Interviewer: What is the target?

Designer: A Legionella protein with an HEXXH motif, possibly represented here by a single domain. The site combines helices and loops from its N-terminal stretch and its middle.

Interviewer: Here is the target sequence: MDAIQHVSWLKTYGIYEQELRISSVLSEFWETSYVSKMRRYEQKNICGETTLVRPVSSKQLEFHASNIRKAIDLINTGDMDVAHEISILISSIKIFQGRVLRGQASGDTMGAVWLRIPDPHDDQVGYWIEHIVHEVSHLRLHAMFFQEKFVLNPDDEYKFRAPIRDDLRPMLGVFHATFVLARMIRVFKKLSFKGYASRFRDRLQLCQLQFEIGLNSVYSKDAELTDNGKLIRESFKECALILEN

And the starting binder, a three-helix miniprotein: SEERQREVREAFRAAHREHRSVKRAGGSSRELDRLGRLMYRLYQLAAMLGDPEALEMIATVLDL

Co-folded model of the target and the binder:
């Protein structure tokens, strides 16, 4: 496979990933434009703070990287399919300090995801499981939406109750959030069957409550989905039946 | 450019052929994952370049 390894301009685009890399935000020059967008989003939401998406110290990086790796090991124990997706779709986890934005992933970030560090009191490993699964699920959805439409409702139709936020959002955002929650529930539920029955119970319960909000919205009479969107919605219903256990 | 699109397509096809070969030989999951990651990144480059073959590329990656 020498031809792949010798295409020099591909190397210039930072095809980085022999192994998963965990680093502080702004450790690489190409991040600047993405971080500027993240900072603009943070600034819109309030605060007179001067820097809202900030690097972490070397000690913080060491501590959080250890917990991220524990989280990935647990995901691999509980849900091999999600672990497989992480291994393919995420090549770099960039961690940061901030207040509003929890993370970012997009189809054009070349396998990089940005994640805010948890509060010191939070369950460190549980936090990383939840948010890594959240970001890989974003990447999976972006790939699926690239292939075809699933939601027909206009993006300016702010009338659906969103599971994670307390405001009304377009159906696309609600569909997206419900998909992500279903995957997070799947991971925590599978871990509960692998000897972690009480370990992540609070996170699982919160995900389940938020998921029910999203499920109700995607089944509301005003939801307009494609045939394949309806098939995915049916898989949400199957997830709900499992939760009644 | 079309030259870069062609180079990405060729690199993707080569990685996919090797992935099939390694899988058929009962090769390591580490090597399969490495090839899958490479294919995903090549898909992302193809999509950024506006190459319509990016649709088939991502379908292939998601089926790995």
């Amino acid at each position: 496979m020498d031809a792949i390894q010798h295409v020099s301009w591909l190397k210039t685009y930072g095809i980085y990933e022999q192994e998963l890399r965990i680093s502080s935000v702004l450790s690489e020059f190409w991040e600047t434009s993405y971080v500027s967008k993240m900072r603009r989003y943070e600034q819109k939401n309030i605060c007179g703070e001067t820097t809202l998406v900030r690097p972490v110290s070397s000690k913080q990086l060491e501590f959080h990287a250890s917990n991220i790796r524990k989280a990935i090991d647990l995901i691999n124990t509980g849900d091999m399919d999600v672990a497989h997706e992480i291994s393919i779709l995420i090549s770099s986890i960039k961690i940061f300090q901030g207040r509003v934005l929890r993370g970012q992933a997009s189809g054009d970030t070349m396998g990089a995801v940005w994640l805010r560090i948890p509060d010191p009191h939070d369950d460190q490993v549980g936090y990383w499981i939840e948010h890594i699964v959240h970001e890989v699920s974003h990447l999976r959805l972006h790939a699926m939406f690239f292939q075809e439409k699933f939601v027909l409702n206009p993006d300016d139709e702010y009338k659906f109750r969103a599971p994670i936020r307390d405001d009304l959002r377009p159906m696309l955002g609600v569909f997206h959030a419900t998909f992500v929650l279903a995957r997070m529930i799947r991971v925590f539920k599978k871990l509960s069957f692998k000897g972690y029955a009480s370990r992540f119970r609070d996170r699982l319960q919160l995900c389940q409550l938020q998921f029910e909000i999203g499920l109700n919205s995607v089944y509301s009479k005003d939801a307009e989905l494609t045939d394949n969107g309806k098939l995915i919605r049916e898989s949400f219903k199957e997830c709900a039946l499992i939760l009644e256990n | 450019s079309e030259e870069r699109q062609r180079e990405v397509r060729e690199a993707f096809r080569a990685a996919h052929r090797e992935h099939r070969s390694v899988k058929r030989a009962g090769g390591s999951s580490r090597e399969l994952d490495r090839l899958g990651r490479l294919m995903y990144r090549l898909y992302q480059l193809a999509a950024m370049l506006g190459d319509p073959e990016a649709l088939e590329m991502i379908a292939t990656v998601l089926d790995l």

How much is known about their interaction?

Designer: All structures and effects on binding are computed, and none has been tested experimentally.

Interviewer: The first candidate is E18W, in binder helix 1. How does it fare?

Designer: It scores below the starting design. E18 rests against target M1, whereas the tryptophan version cannot be placed reliably. A bulky ring may suit this edge poorly.

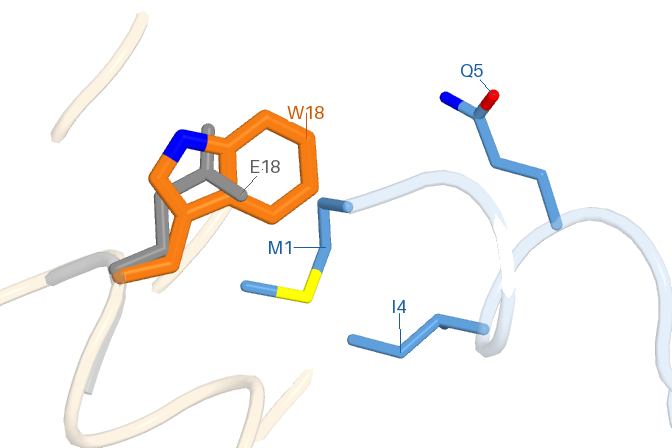
E18W laid onto the earlier pose near target M1, I4 and Q5, with the old side chain gray, the new one orange and target residues blue. Here and below, any dashes link polar atoms that lie close in one sampled model; the discussion ignores those that don't recur across predictions.

Interviewer: What about L38I, in helix 2?

Designer: The predicted effect is positive, making this the current lead. Leucine touches only target I4, while isoleucine also reaches I15 and Y16, so its earlier branching seems to fit this hydrophobic patch better. Binder R34 also gains a salt bridge to target D2.

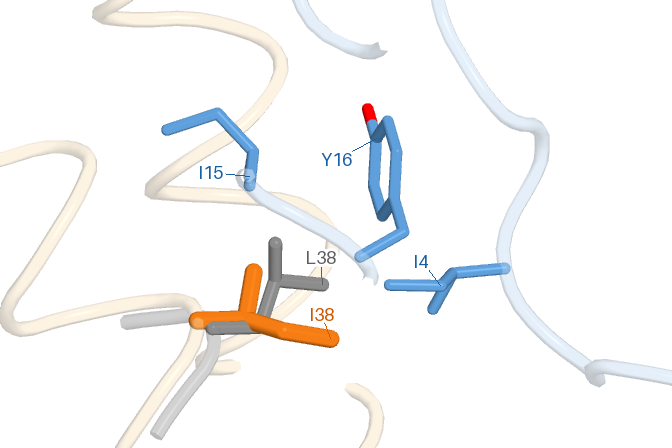
L38I beside target I4, I15 and Y16.

Interviewer: And L55V, in helix 3?

Designer: It scores below the current lead. Both side chains contact target F146, but binder D33 and R37 lose hydrogen bonds to target H84 and S87, respectively. The local packing doesn't explain the decline.

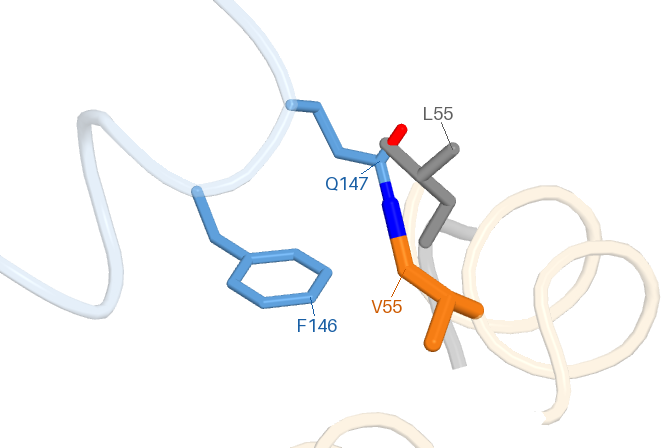
L55V beside target F146 and Q147.

Interviewer: What happens with I38L and Q44I together, both in helix 2?

Designer: This is expected to be a much weaker binder, and its placement is uncertain. Binder Q44 hydrogen-bonds to the backbone of target G107 and G111, which an isoleucine side chain cannot do. Reverting position 38 gives up the earlier gain, but the starting design tolerates leucine there, so suspicion falls mainly on Q44I.

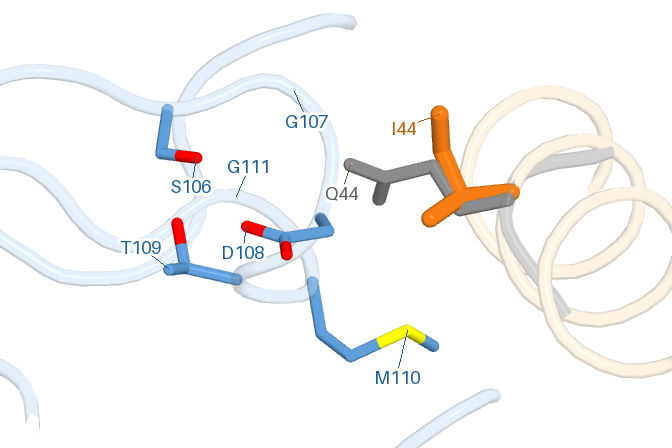
Q44I laid onto the earlier pose beside the target loop from S106 to G111.

Interviewer: How does M48F, in helix 2, compare?

Designer: It scores above the current lead and replaces it. Methionine only grazes target D108 and M110, and phenylalanine makes no consistent contact. Binder Q44, however, gains packing against G107 and a hydrogen bond to the M110 backbone, so the benefit may be indirect.

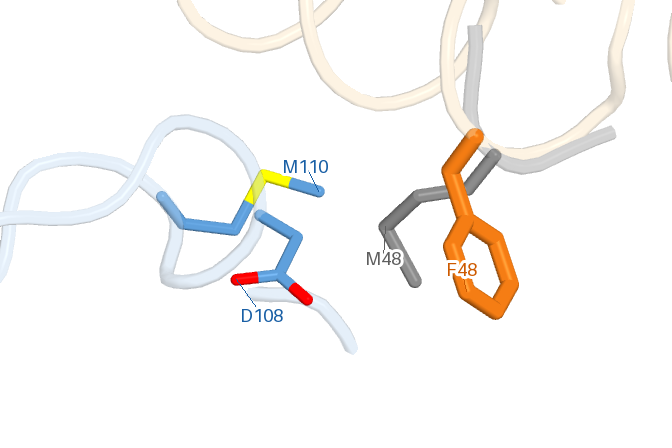
M48F near target D108 and M110.

Interviewer: What does pairing D33R in helix 2 with L55P in helix 3 do?

Designer: The predicted effect is strongly negative, with no dependable binding position. Binder D33 hydrogen-bonds to target H84 and S87, and L55 lies against F146 and Q147. Arginine reverses the charge and proline tends to break helices, so either could be responsible.

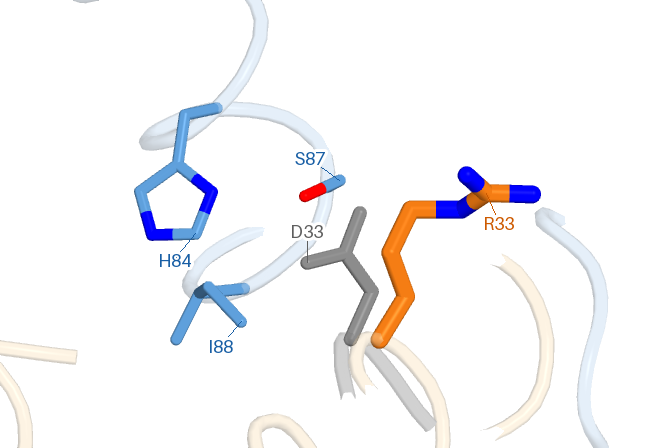
D33R beside target H84, S87 and I88.

Interviewer: And L35W, in helix 2?

Designer: A weaker binder is expected. Leucine brushes target I4, while tryptophan finds no lasting partner. Binder E7 loses its packing with target W9, and E18 with A3 and I4, suggesting that the ring disturbs helix 1.

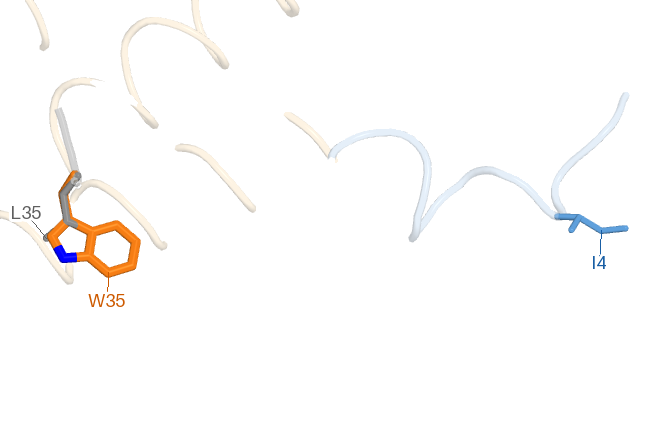
L35W near target I4.

Interviewer: Take R4E in helix 1 with L42E in helix 2. What follows?

Designer: The pair scores below the current lead. The binder shifts, its residue 4 moves from target W9 to I4, and its E7 and V8 lose W9 too. Binder L42 nestles against target L10 and I15, where glutamate makes no stable contact. Charge probably suits that greasy surface poorly, though the two replacements cannot be separated.

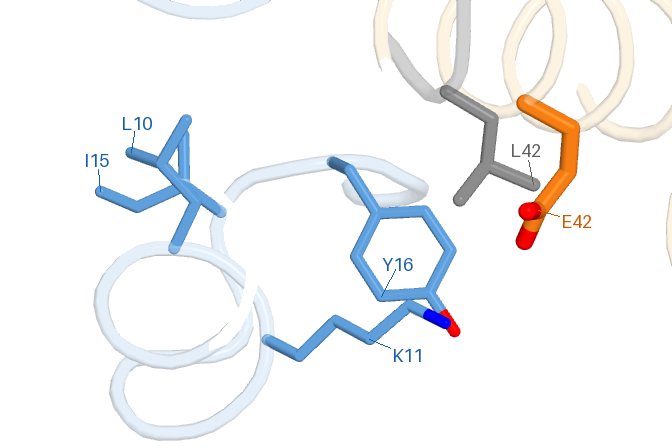
L42E near target L10, K11, I15 and Y16.

Interviewer: What about E56A with D63N, both in helix 3?

Designer: Their predicted effect is positive, and both join the current lead. Neither position steadily touches the target before or after, so contacts offer no explanation. Removing two negative charges might help, and alanine favors helices, but neither replacement can be credited alone.

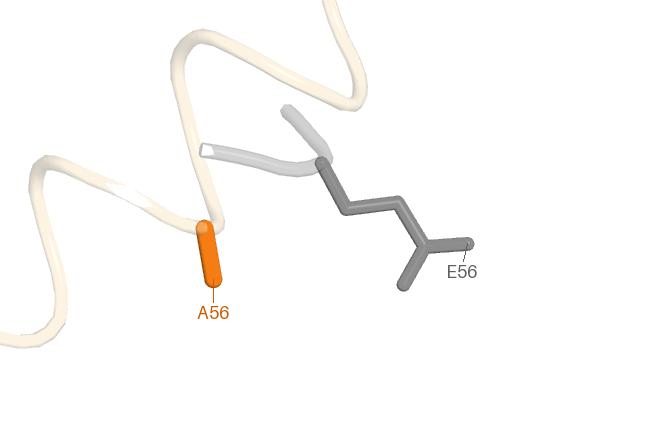
E56A, with no target residue close enough to draw.

Interviewer: Back in helix 1, how does E18R do?

Designer: It scores far below the current lead. Glutamate sits against target A3 and I4, whereas arginine touches M1 and I4, and binder R34 loses its salt bridge to target D2. Together with the tryptophan result, this suggests that larger side chains fit badly here.

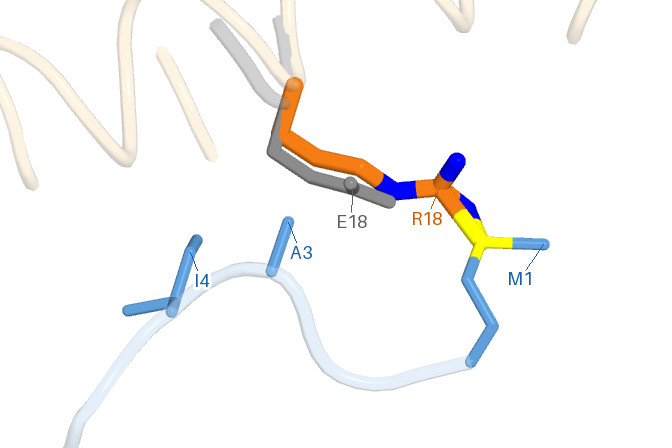
E18R beside target M1, A3 and I4.

Interviewer: And Y40P in helix 2 with A54R in helix 3?

Designer: That candidate is expected to be a far weaker binder, with no trustworthy pose. Binder Y40 leans on target L89, and A54 just reaches F146. Proline removes the ring and may kink the helix, while arginine may crowd F146. Either or both could matter.

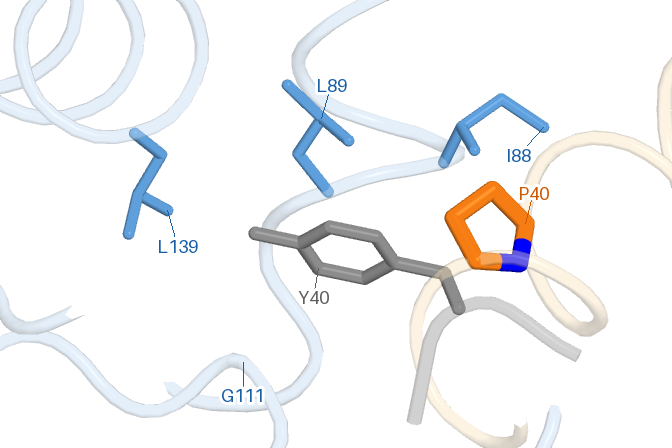
Y40P laid onto the earlier pose near target I88, L89, G111 and L139.

Interviewer: What does L55V do in the present background?

Designer: This time it scores above the current lead and is kept. Valine retains the contact with target F146, while binder Q44 trades a backbone hydrogen bond from target S106 to T109. The background now includes M48F, E56A and D63N, so the effect seems to depend on context, though the contacts don't establish why.

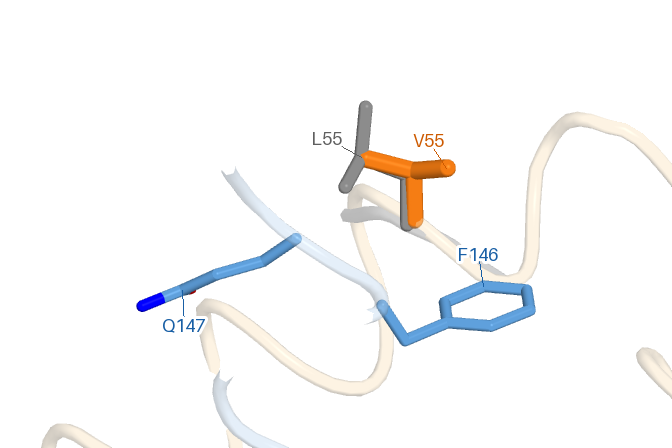
L55V beside target F146 and Q147.

Interviewer: How about R41N, in helix 2?

Designer: The predicted effect is strongly negative. Arginine hydrogen-bonds to the backbone of target G14, I15 and E17 and lies against I15 and S91. With asparagine, no convincing complex emerges, probably because it is too short to span that network.

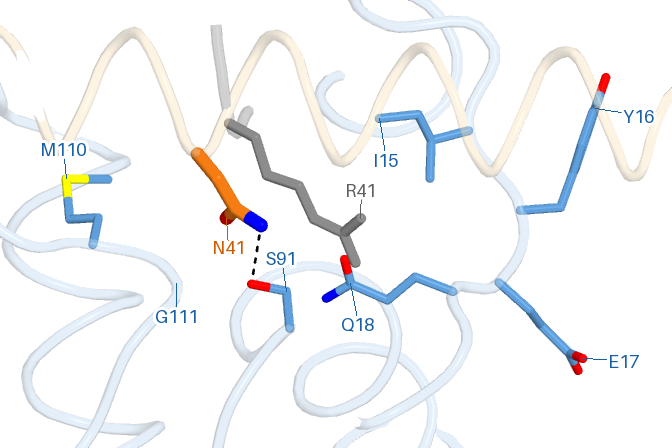
R41N near target I15, Y16, E17, Q18 and S91.

Interviewer: And I58L, in helix 3?

Designer: It scores well below the current lead. Leucine keeps target A143 but exchanges Q147 for F146. Binder Q44 also loses contacts with target D108 and T109, and L45 loses I15. Moving one branch apparently changes how the binder is seated.

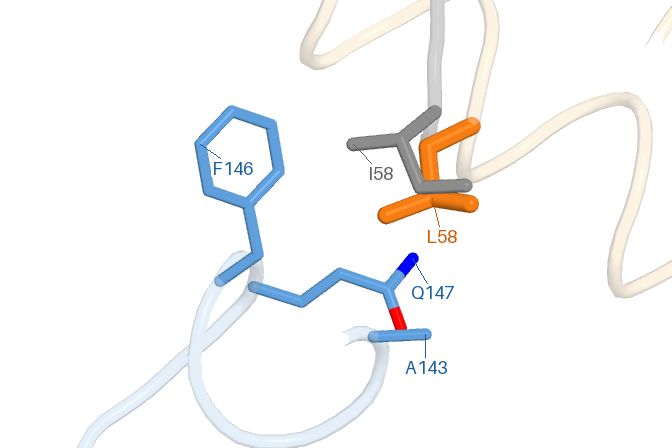
I58L beside target A143, F146 and Q147.

Interviewer: What does R34K, in helix 2, change?

Designer: The predicted effect is roughly neutral, so arginine stays. Lysine still touches target Q18 but drops the salt bridge to D2. That bridge therefore seems dispensable, and its loss is unlikely to explain the E18R result alone.

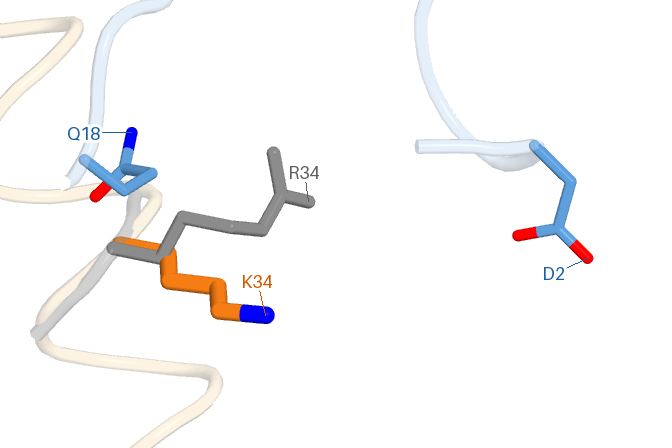
R34K near target D2 and Q18.

Interviewer: And L49G, in helix 2?

Designer: A much weaker binder is expected. Leucine makes only glancing contact with target W9, yet the glycine version has no reliable placement. Glycine removes hydrophobic bulk and loosens helices, so the damage may lie in the binder's own fold.

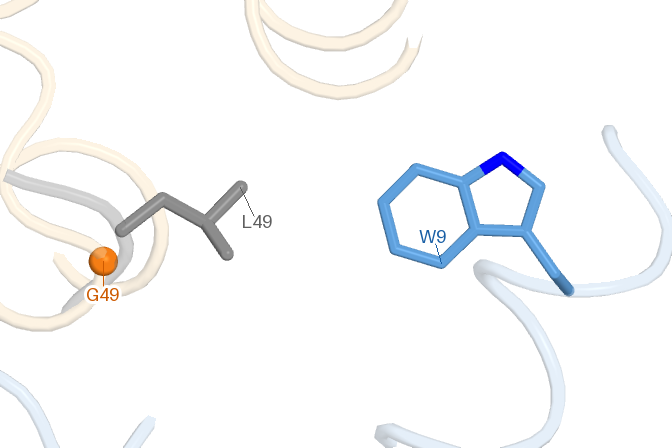
L49G laid onto the earlier pose near target W9.

Interviewer: Which design comes out best overall?

Designer: The one carrying L38I, M48F, L55V, E56A and D63N. It scores far above the start, and its interface is predicted with confidence.

Its sequence is: SEERQREVREAFRAAHREHRSVKRAGGSSRELDRLGRIMYRLYQLAAFLGDPEAVAMIATVLNL

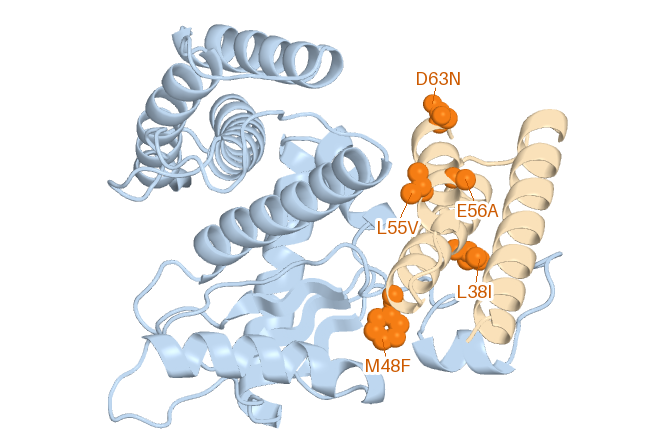
The final complex, with the target pale blue, the binder pale orange and side chains that differ from the start as orange spheres.

Interviewer: So what does this target want from a binder?

Designer: The predictions favor polar side chains that reach its loop backbones: arginine at binder position 41 for target G14, I15 and E17, and glutamine at 44 for T109 to G111. Hydrophobic packing surrounds them, with binder I38, L42 and L45 covering target I4, L10, Y13, I15 and Y16. Binder R4, E7 and V8 meet target W9, while D33, R37 and Y40 cover H84 and S87 to L89. In helix 3, isoleucine is preferred at 58, against target A143 and Q147, and valine at 55 suits F146 in the final background.

Away from direct contact, the predictions favor phenylalanine at binder 48 and the uncharged pair at 56 and 63. They argue against shortening 41, enlarging 18 or 35, and putting glycine at 49. Helix prolines and charge at 42 also look risky, although those appear only alongside other replacements.